Substitutions in a minibinder against a DUF5659 domain-containing protein

The target was a DUF5659 domain-containing protein from Candidatus Woesebacteria.

Target sequence: MEKQTELFKTSDIKSSAYLLTEGISIVKIIKSDPQKVHFCFPNTPEVKNLLQRYWTNRASANPRLLFDNFDYLKGLIHRDYEI

Starting binder sequence: MSKSAFEIFDELADRFFARLEKMLEEAGKLTEEAIDKAFQKFFHEFMDAMQDKMPDDEERELQKKFQKVYKKAKKLLKN

Modelled complex:
């Protein structure tokens, strides 16, 4: 499913955690700016629909999973090395 | 000719509301399903116009603008 040349690139960790919670995988992570990490997701209709729901306060998610994904992403931002 | 994300947003939002006005004129009423479907199209048009990148320094404000447009559109159901 990696045929799209378009990616949704965002530094918004909360939107990224929501997408992870809905089962969307990160395509890549860009750490070229030490103060700003970008998460890249497929720019598919499914991802766009999830984002529009989240951005307009119409999303629903398992709260434990949402917090776990948020913590995971925060850990990625703060690490020098990823194992 | 360099349009900001906010200028693109405003143009597409105007089209969205024009679309709702046309639906209301033709059908005599709006439904929540019709508004949600039109809003989905509006959002997709915006994301396509931005290609594959959200402007870092404008993303939070754009989220708020989408919330405002959606809330305004839903008020049309209360009339």
């Amino acid at each position: 499913m990696e045929k799209q040349t378009e990616l949704f690139k965002t530094s918004d960790i909360k939107s990224s955690a929501y997408l992870l919670t809905e089962g969307i995988s990160i395509v890549k992570i860009i750490k070229s700016d030490p103060q700003k990490v970008h998460f890249c997701f497929p720019n598919t209709p499914e991802v766009k629909n999830l984002l529009q729901r989240y951005w307009t306060n119409r999303a629903s998610a398992n709260p434990r999973l949402l917090f776990d994904n948020f913590d995971y992403l925060k850990g990625l931002i703060h690490r020098d090395y990823e194992i | 000719m360099s349009k900001s994300a906010f200028e693109i947003f405003d143009e597409l939002a105007d089209r969205f509301f024009a679309r709702l006005e046309k639906m209301l004129e033709e059908a005599g009423k709006l439904t929540e399903e019709a508004i949600d479907k039109a809003f989905q199209k509006f959002f997709h048009e915006f994301m396509d116009a931005m290609q594959d990148k959200m402007p870092d320094d404008e993303e939070r404000e754009l989220q708020k603008k989408f919330q405002k447009v959606y809330k305004k559109a839903k008020k049309l159901l209360k009339n």

All structures and effects described here are a model's predictions and have not been verified by measurement.

The first step made D48Q, E59A and Q67W in the binder. D48 had formed a salt bridge with target K48, E59 had hydrogen-bonded to target T10, and Q67 to the backbone of target W55. The predicted effect was strongly negative, and the starting design remained the parent. The model could not place the variant reliably, perhaps because three polar links were disturbed at once.

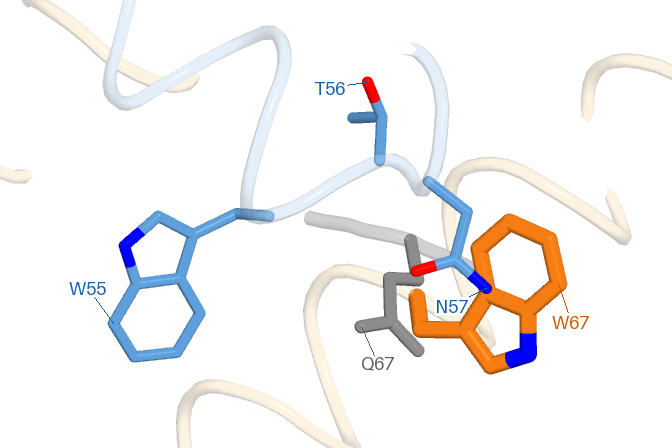
Q67W beside target W55, T56 and N57, with the old side chain gray, the new one orange and target residues blue. Throughout, dashed lines are the polar contacts of just the one model drawn; the discussion ignores those that don't recur across predictions.

Step 2 combined D56N and Y70L. Loop residue D56 had touched target K36 and hydrogen-bonded to target H38, while Y70, in the third helix, lay against target T56 and R58. The pair was predicted to be harmless but was not kept. Asparagine, close to aspartate in shape, preserved the hydrogen bond, and leucine reached both of tyrosine's partners.

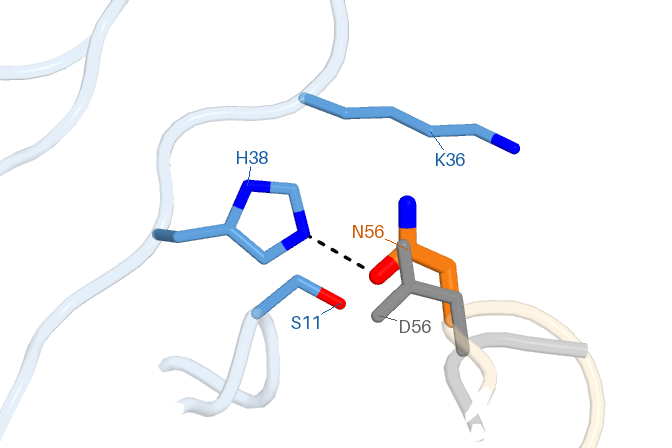
D56N with target S11, K36 and H38.

Next came F43H and D56L. F43, in the second helix, had nestled among target K48, L51, Q52 and W55, and D56 had bonded to target H38. By the model, this variant was far less likely to bind, and its position was uncertain. Histidine is smaller and more polar than phenylalanine, and leucine's side chain cannot hydrogen-bond, so either could have been responsible.

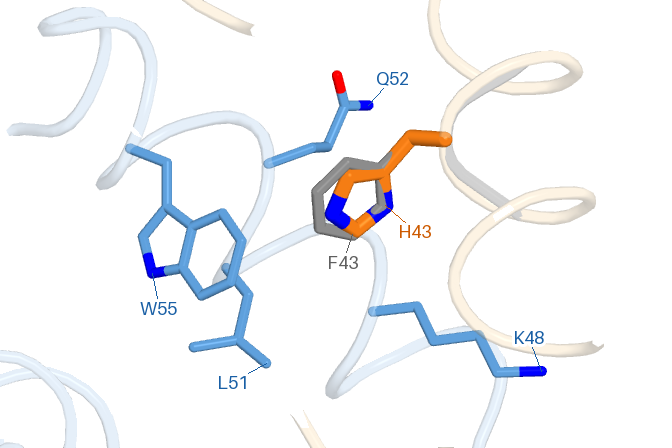
F43H, laid onto the parent's pose, with target K48, L51, Q52 and W55.

Step 4 introduced H44N, D52N and Q67N. H44 had touched target P45 and K48 and hydrogen-bonded to target N49, D52 had rested on target L7, and Q67 had bonded to the backbone of target W55. The modelled interaction got stronger, and this design became the parent. N44 only grazed target K48, and N67 met target T56. N52 touched target N43 and formed a backbone-to-backbone hydrogen bond with K9 in a target strand, while binder Q40 gained a bond to target Q52. Better pairing of loop and strand may explain the gain, though no substitution was tested alone.

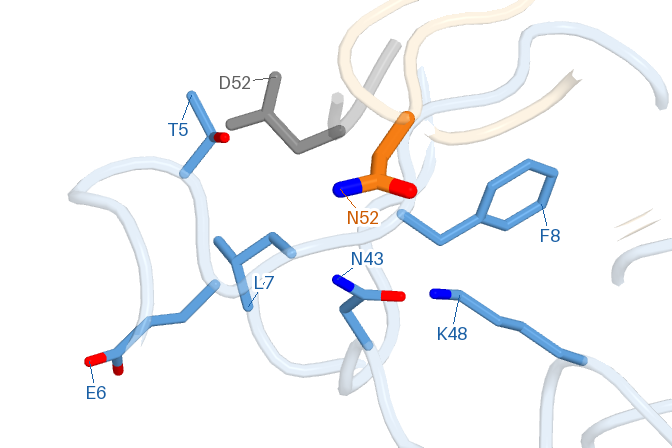
D52N with target L7, F8, N43 and K48.

In step 5, F39D accompanied the reversal N67Q. F39, in the second helix, had lain against target Q52 and T56, and N67 against that same threonine. The changes were predicted to impair binding and were dropped. D39 hydrogen-bonded to target Q52, but binder Q40 lost its own bond there, and Q67 moved to target N57. Losing both contacts with target T56 may have outweighed a new salt bridge from binder D36 to target R58.

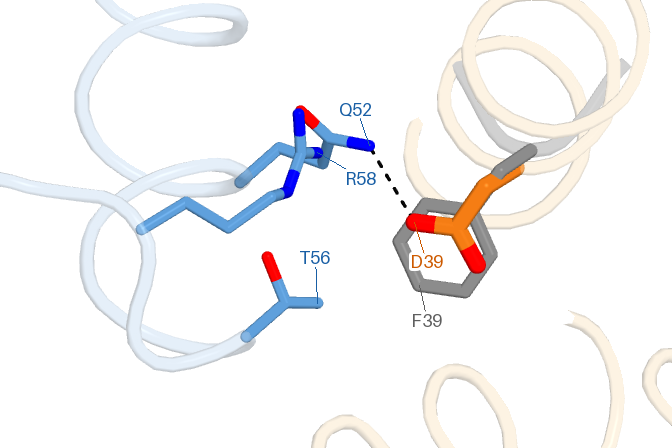
F39D with target Q52, T56 and R58.

Step 6 tried F39L, N44L and N52A. F39 had covered target Q52 and T56, N44 had brushed target K48, and N52 had met target K9 and N43. The modelled interaction got weaker, so the parent stayed. Alanine retained the bond to K9, which needs only backbone atoms. However, binder Q40 left target Q52 and binder D48 lost its salt bridge, plausibly accounting for the decline.

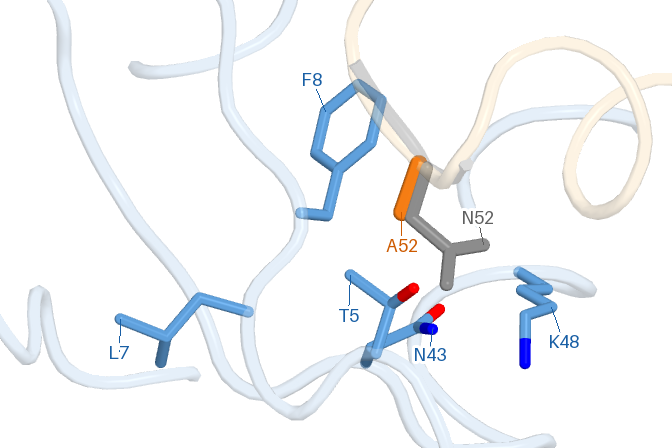
N52A with target T5, F8, N43 and K48.

N44W, E59T and K71Y followed. N44 had skimmed target K48, E59 in the third helix had bonded to target T10 near the like-charged target D12, and K71 had no steady partner. The set was predicted to be very harmful and was discarded. Tryptophan reached target P45 and K48, but binder Q40 lost its bonds to target N49 and Q52, and T59 made none to target T10. The added bulk apparently could not replace those hydrogen bonds.

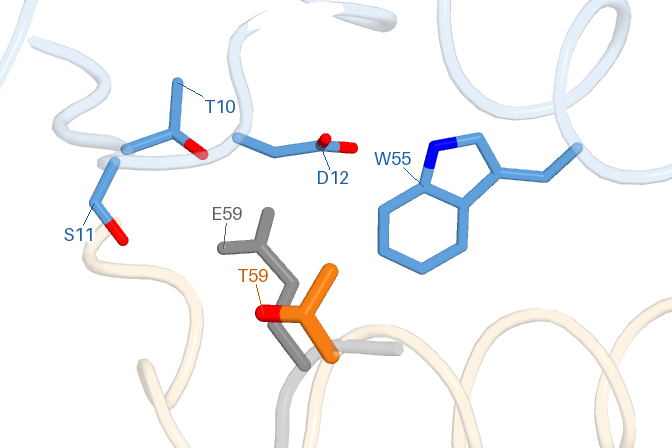
E59T with target T10, D12 and W55.

Step 8 made N44D, M47V and E59H. N44 had lightly touched target K48, M47 had sat on target F8, and E59 had bonded to target T10. The predicted effect was negative, leaving the parent in place. Valine still reached F8, and histidine lay against target D12 and W55. The likelier costs were the missing T10 bond and the loss of binder D48's salt bridge.

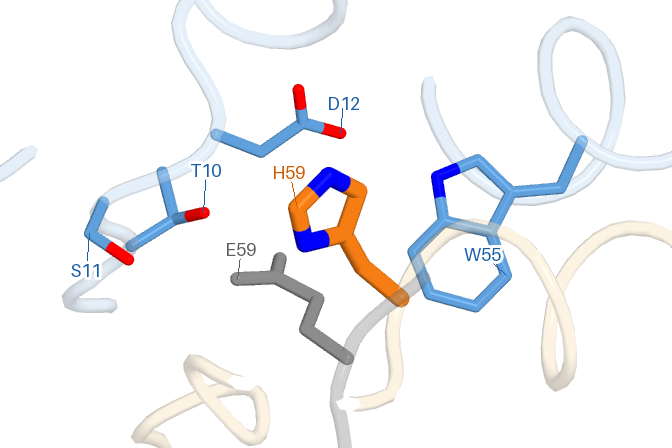
E59H with target T10, D12 and W55.

Step 9 brought together Q51E, E59K and F66Y. Q51 had no lasting contact, E59 had bonded to target T10 beside target D12, and F66 had leaned on target W55. Predicted binding was greatly impaired, and nothing was kept. Lysine turned the repulsion with D12 into a salt bridge, and tyrosine stayed on W55. Yet position 59 lost its T10 bond and binder D56 left target K36 and H38, suggesting that the loop had been displaced.

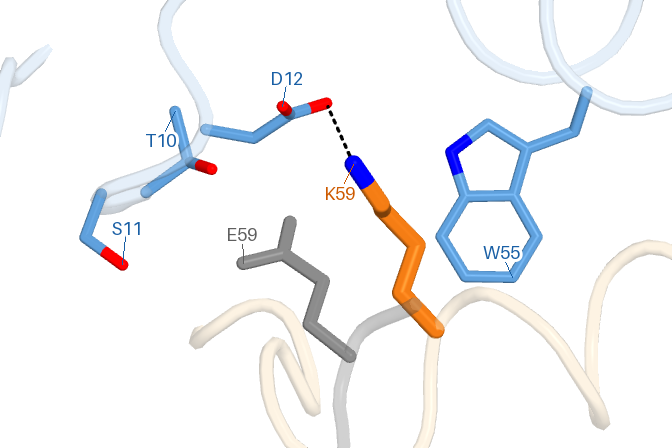
E59K with target T10, D12 and W55.

F39W and N52S made up step 10. F39 had contacted target Q52 and T56, and N52 target K9 and N43. The modelled interaction hardly changed, and the parent stood. Serine kept the backbone bond and hydrogen-bonded to target N43, while tryptophan bonded to target Q52. These gains may have offset binder Q40's lost hydrogen bonds.

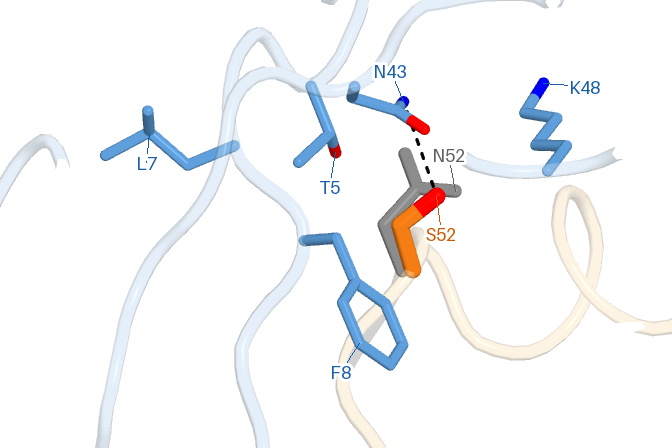
N52S with target F8, N43 and K48.

Step 11 paired F39Q with F43R. F39 had rested on target Q52 and T56, and F43 among target K48, L51, Q52 and W55. The model rated binding far less likely and found no dependable arrangement, so both were dropped. Arginine probably suited this site poorly, bringing positive charge to a largely nonpolar patch beside a lysine.

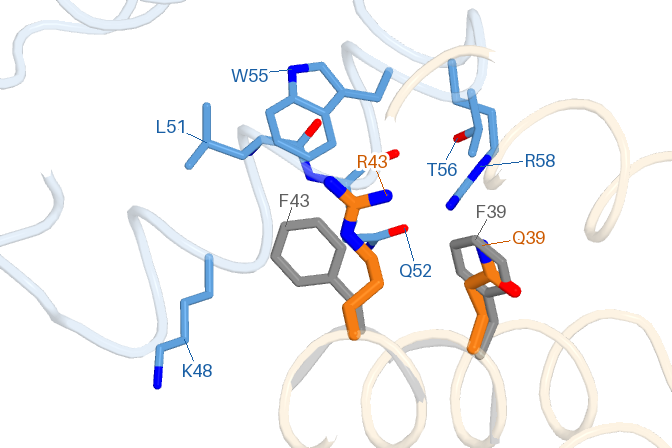
F43R and F39Q, laid onto the parent's pose, with target K48, L51, Q52, W55 and T56.

Step 12 tested F39H, D56Q and Q63L. F39 had touched target Q52 and T56, D56 had hydrogen-bonded to target H38, and Q63, in the third helix, had bonded to target D12 while lying against target W55. The modelled interaction got much weaker, and the variant was set aside. Histidine bonded to target Q52 and leucine still touched W55, but the bonds to H38 and D12 disappeared, which may have been the main cost.

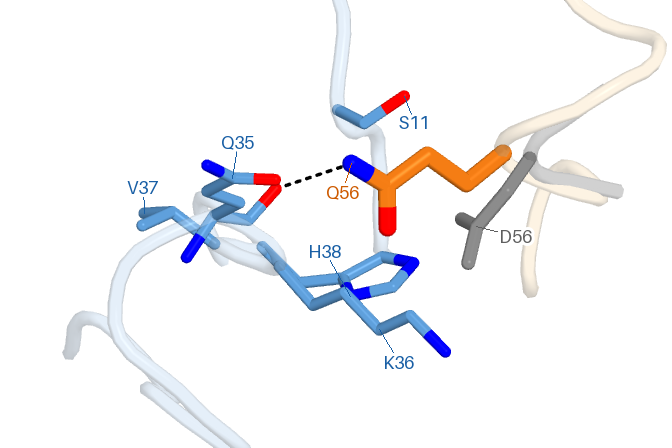
D56Q with target S11, K36 and H38.

Then came F43D, N44G and M54I. F43 had occupied the patch around target L51, and N44 had grazed target K48. Loop residue M54 had touched target F8 and W55 and paired its backbone with target K9. This combination was predicted to be severely harmful and was not adopted. No trustworthy complex emerged. Burying aspartate is costly, glycine destabilizes helices and branched isoleucine could distort the loop, so all three were suspects.

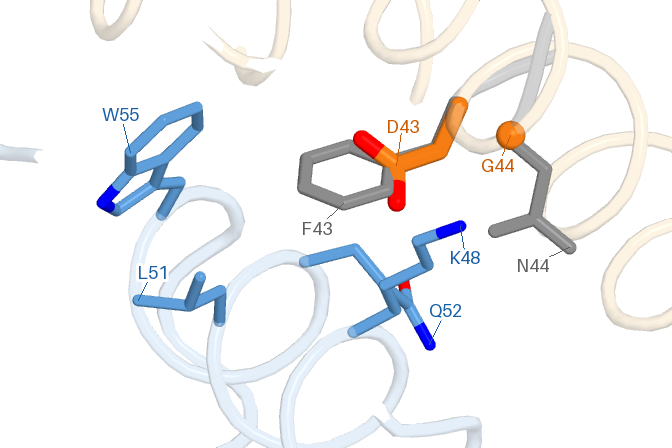
F43D and N44G, laid onto the parent's pose, with target K48, L51, Q52 and W55.

Step 14 made N44E, D56T and Q63V. N44 had brushed target K48, while D56 and Q63 had hydrogen-bonded to target H38 and D12, respectively. The predicted effect was sharply negative, and the parent was retained. Threonine bonded to target S11 instead, valine kept only the contact with target W55, and binder E59 lost target T10. As in step 12, nonpolar contact seemed a poor substitute for this cluster of hydrogen bonds.

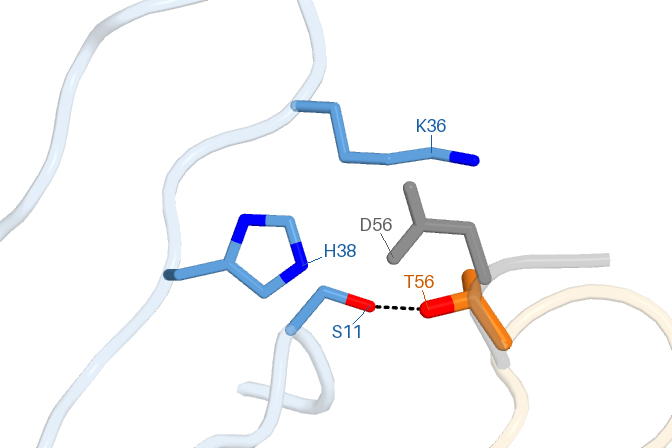
D56T with target S11, K36 and H38.

In step 15 the substitutions were F39L, E59V and K71A. F39 had met target Q52 and T56, E59 had bonded to target T10, and K71 had no regular partner. Binding became less likely by the model, and none was carried forward. Leucine preserved phenylalanine's contacts, whereas valine touched only target W55, again pointing to the lost T10 bond as a possible cause.

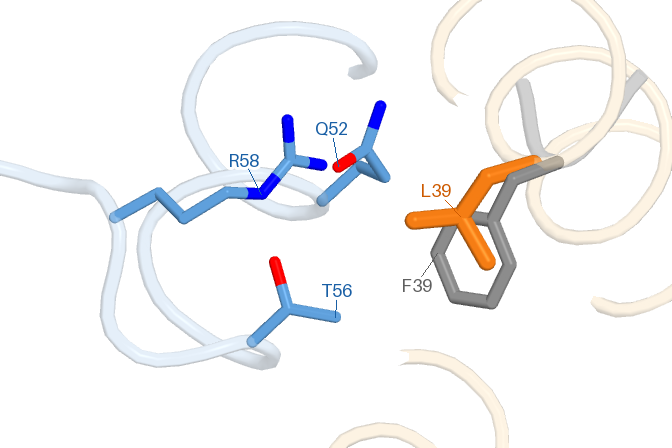
F39L with target Q52, T56 and R58.

Step 16 combined F39H, K53L and E59D. F39 had lain against target Q52 and T56, loop residue K53 against target K9, and E59 had bonded to target T10. The predicted effect was neutral, so the parent was unchanged. Leucine still touched K9, and aspartate kept the T10 bond despite the nearby charge of target D12, suggesting that the bond mattered more than the repulsion. Tolerance of F39H here also shifted suspicion for step 12 toward D56Q and Q63L.

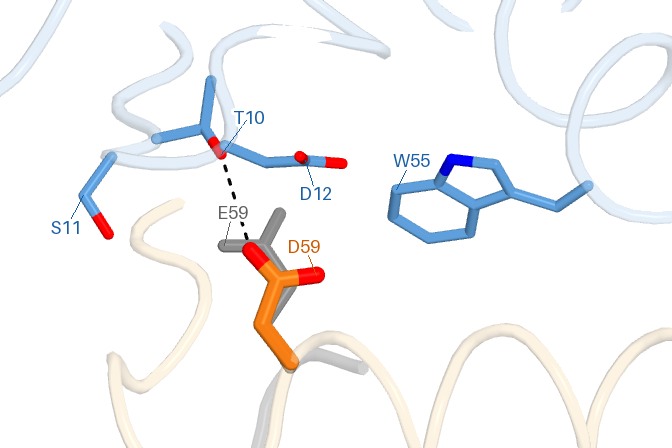
E59D with target T10, D12 and W55.

Step 17 introduced F39I and N79Q. F39 had covered target Q52 and T56, while N79, at the chain's end, had no steady contact. The pair was predicted to improve binding and became the new parent. Isoleucine only skimmed target Q52, T56 and R58, but binder Q40 added a bond to the backbone of target K48, binder F46 reached target W55, and binder D36 formed a salt bridge with target R58. A smaller side chain may have let the helix settle. That bridge had also appeared in poorer variants, including those with leucine here, so the contacts did not fully explain the gain.

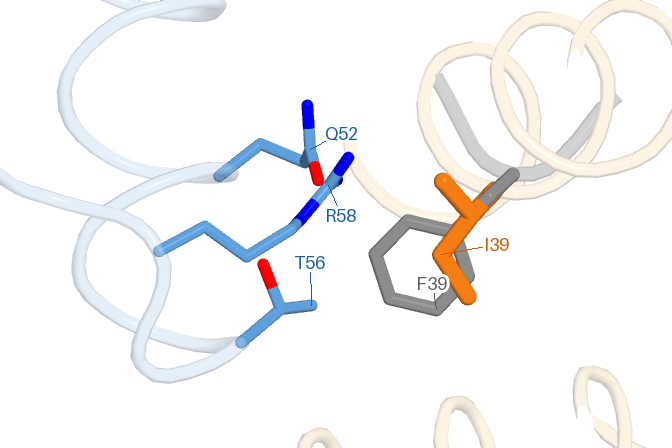
F39I with target Q52, T56 and R58.

F43E, K53Y and Q63D formed step 18. F43 had sat among target K48, L51, Q52 and W55, K53 had touched target K9, and Q63 had bonded to target D12. The variant was much less likely to bind, by the model, and was discarded. Its placement was unreliable, plausibly because one new carboxylate faced a nonpolar patch and the other faced the negative D12.

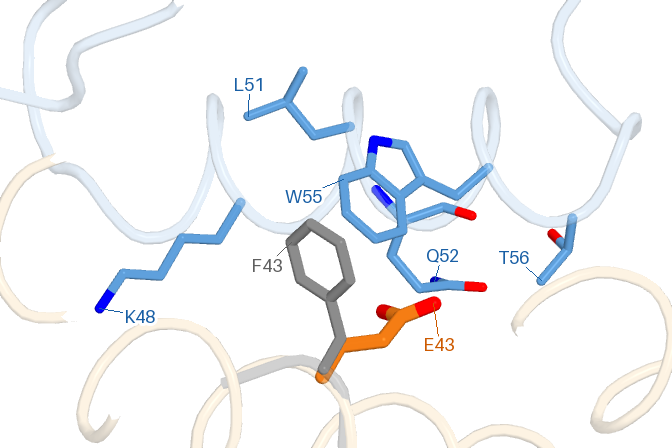
F43E, laid onto the parent's pose, with target K48, L51, Q52 and W55.

Step 19 made K53R and Y70W. K53 had rested on target K9, and Y70 had touched target T56 and hydrogen-bonded to target R58. These were predicted to be harmless, and the parent stayed. Both new residues kept the same neighbors, although the hydrogen bond vanished, suggesting that it was dispensable.

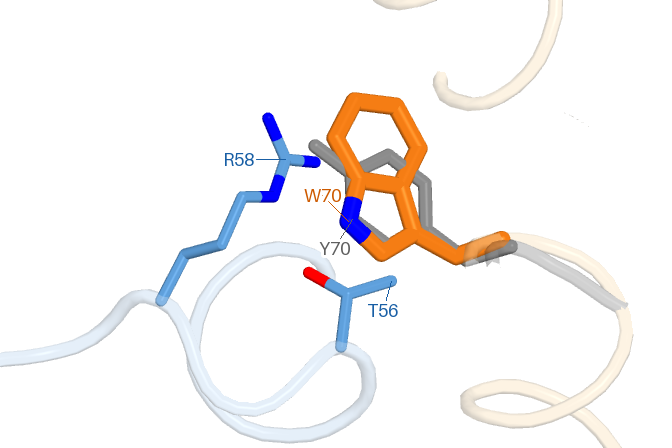
Y70W with target T56 and R58.

The best design was therefore that of step 17, carrying F39I, H44N, D52N, Q67N and N79Q. It was predicted to bind far better than the starting design, and the model was confident of its interface.

Final binder sequence: MSKSAFEIFDELADRFFARLEKMLEEAGKLTEEAIDKAIQKFFNEFMDAMQNKMPDDEERELQKKFNKVYKKAKKLLKQ

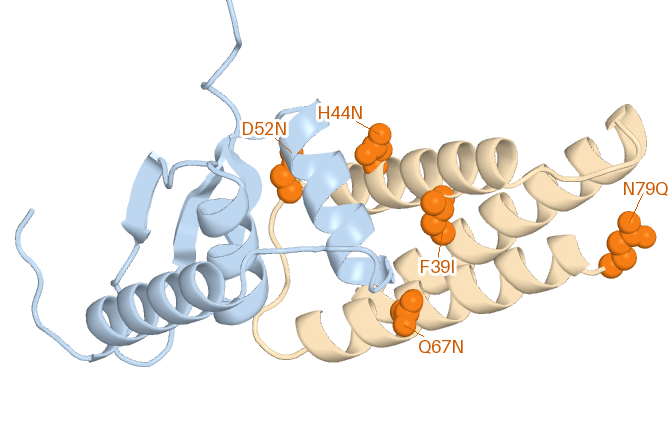
The final complex, with the target pale blue, the binder pale orange and side chains that differ from the start as orange spheres.

The predictions favor a nonpolar core around target W55, built from binder F43, F46, M47, M54, L62 and F66. Position 43 appears to need its hydrophobic ring: every polar or charged replacement came with a large predicted loss, although always alongside other substitutions.

Around that core, the model favors backbone pairing of binder residues 52 and 54 with target K9, and hydrogen bonds from binder Q40 to target N49 and Q52. It prefers aspartate or asparagine at binder position 56 for target H38, an acidic residue at 59 for target T10, and glutamine at 63 for target D12. Salt bridges from binder D36 and D48 to target R58 and K48 complete the rim. Isoleucine at 39 and asparagine at 44, 52 and 67 belonged to the favored combinations, while 53 and 70 tolerated varied side chains. The predictions argue against putting charge into the core or trading the surrounding hydrogen bonds for nonpolar contact, even to relieve an apparent charge repulsion.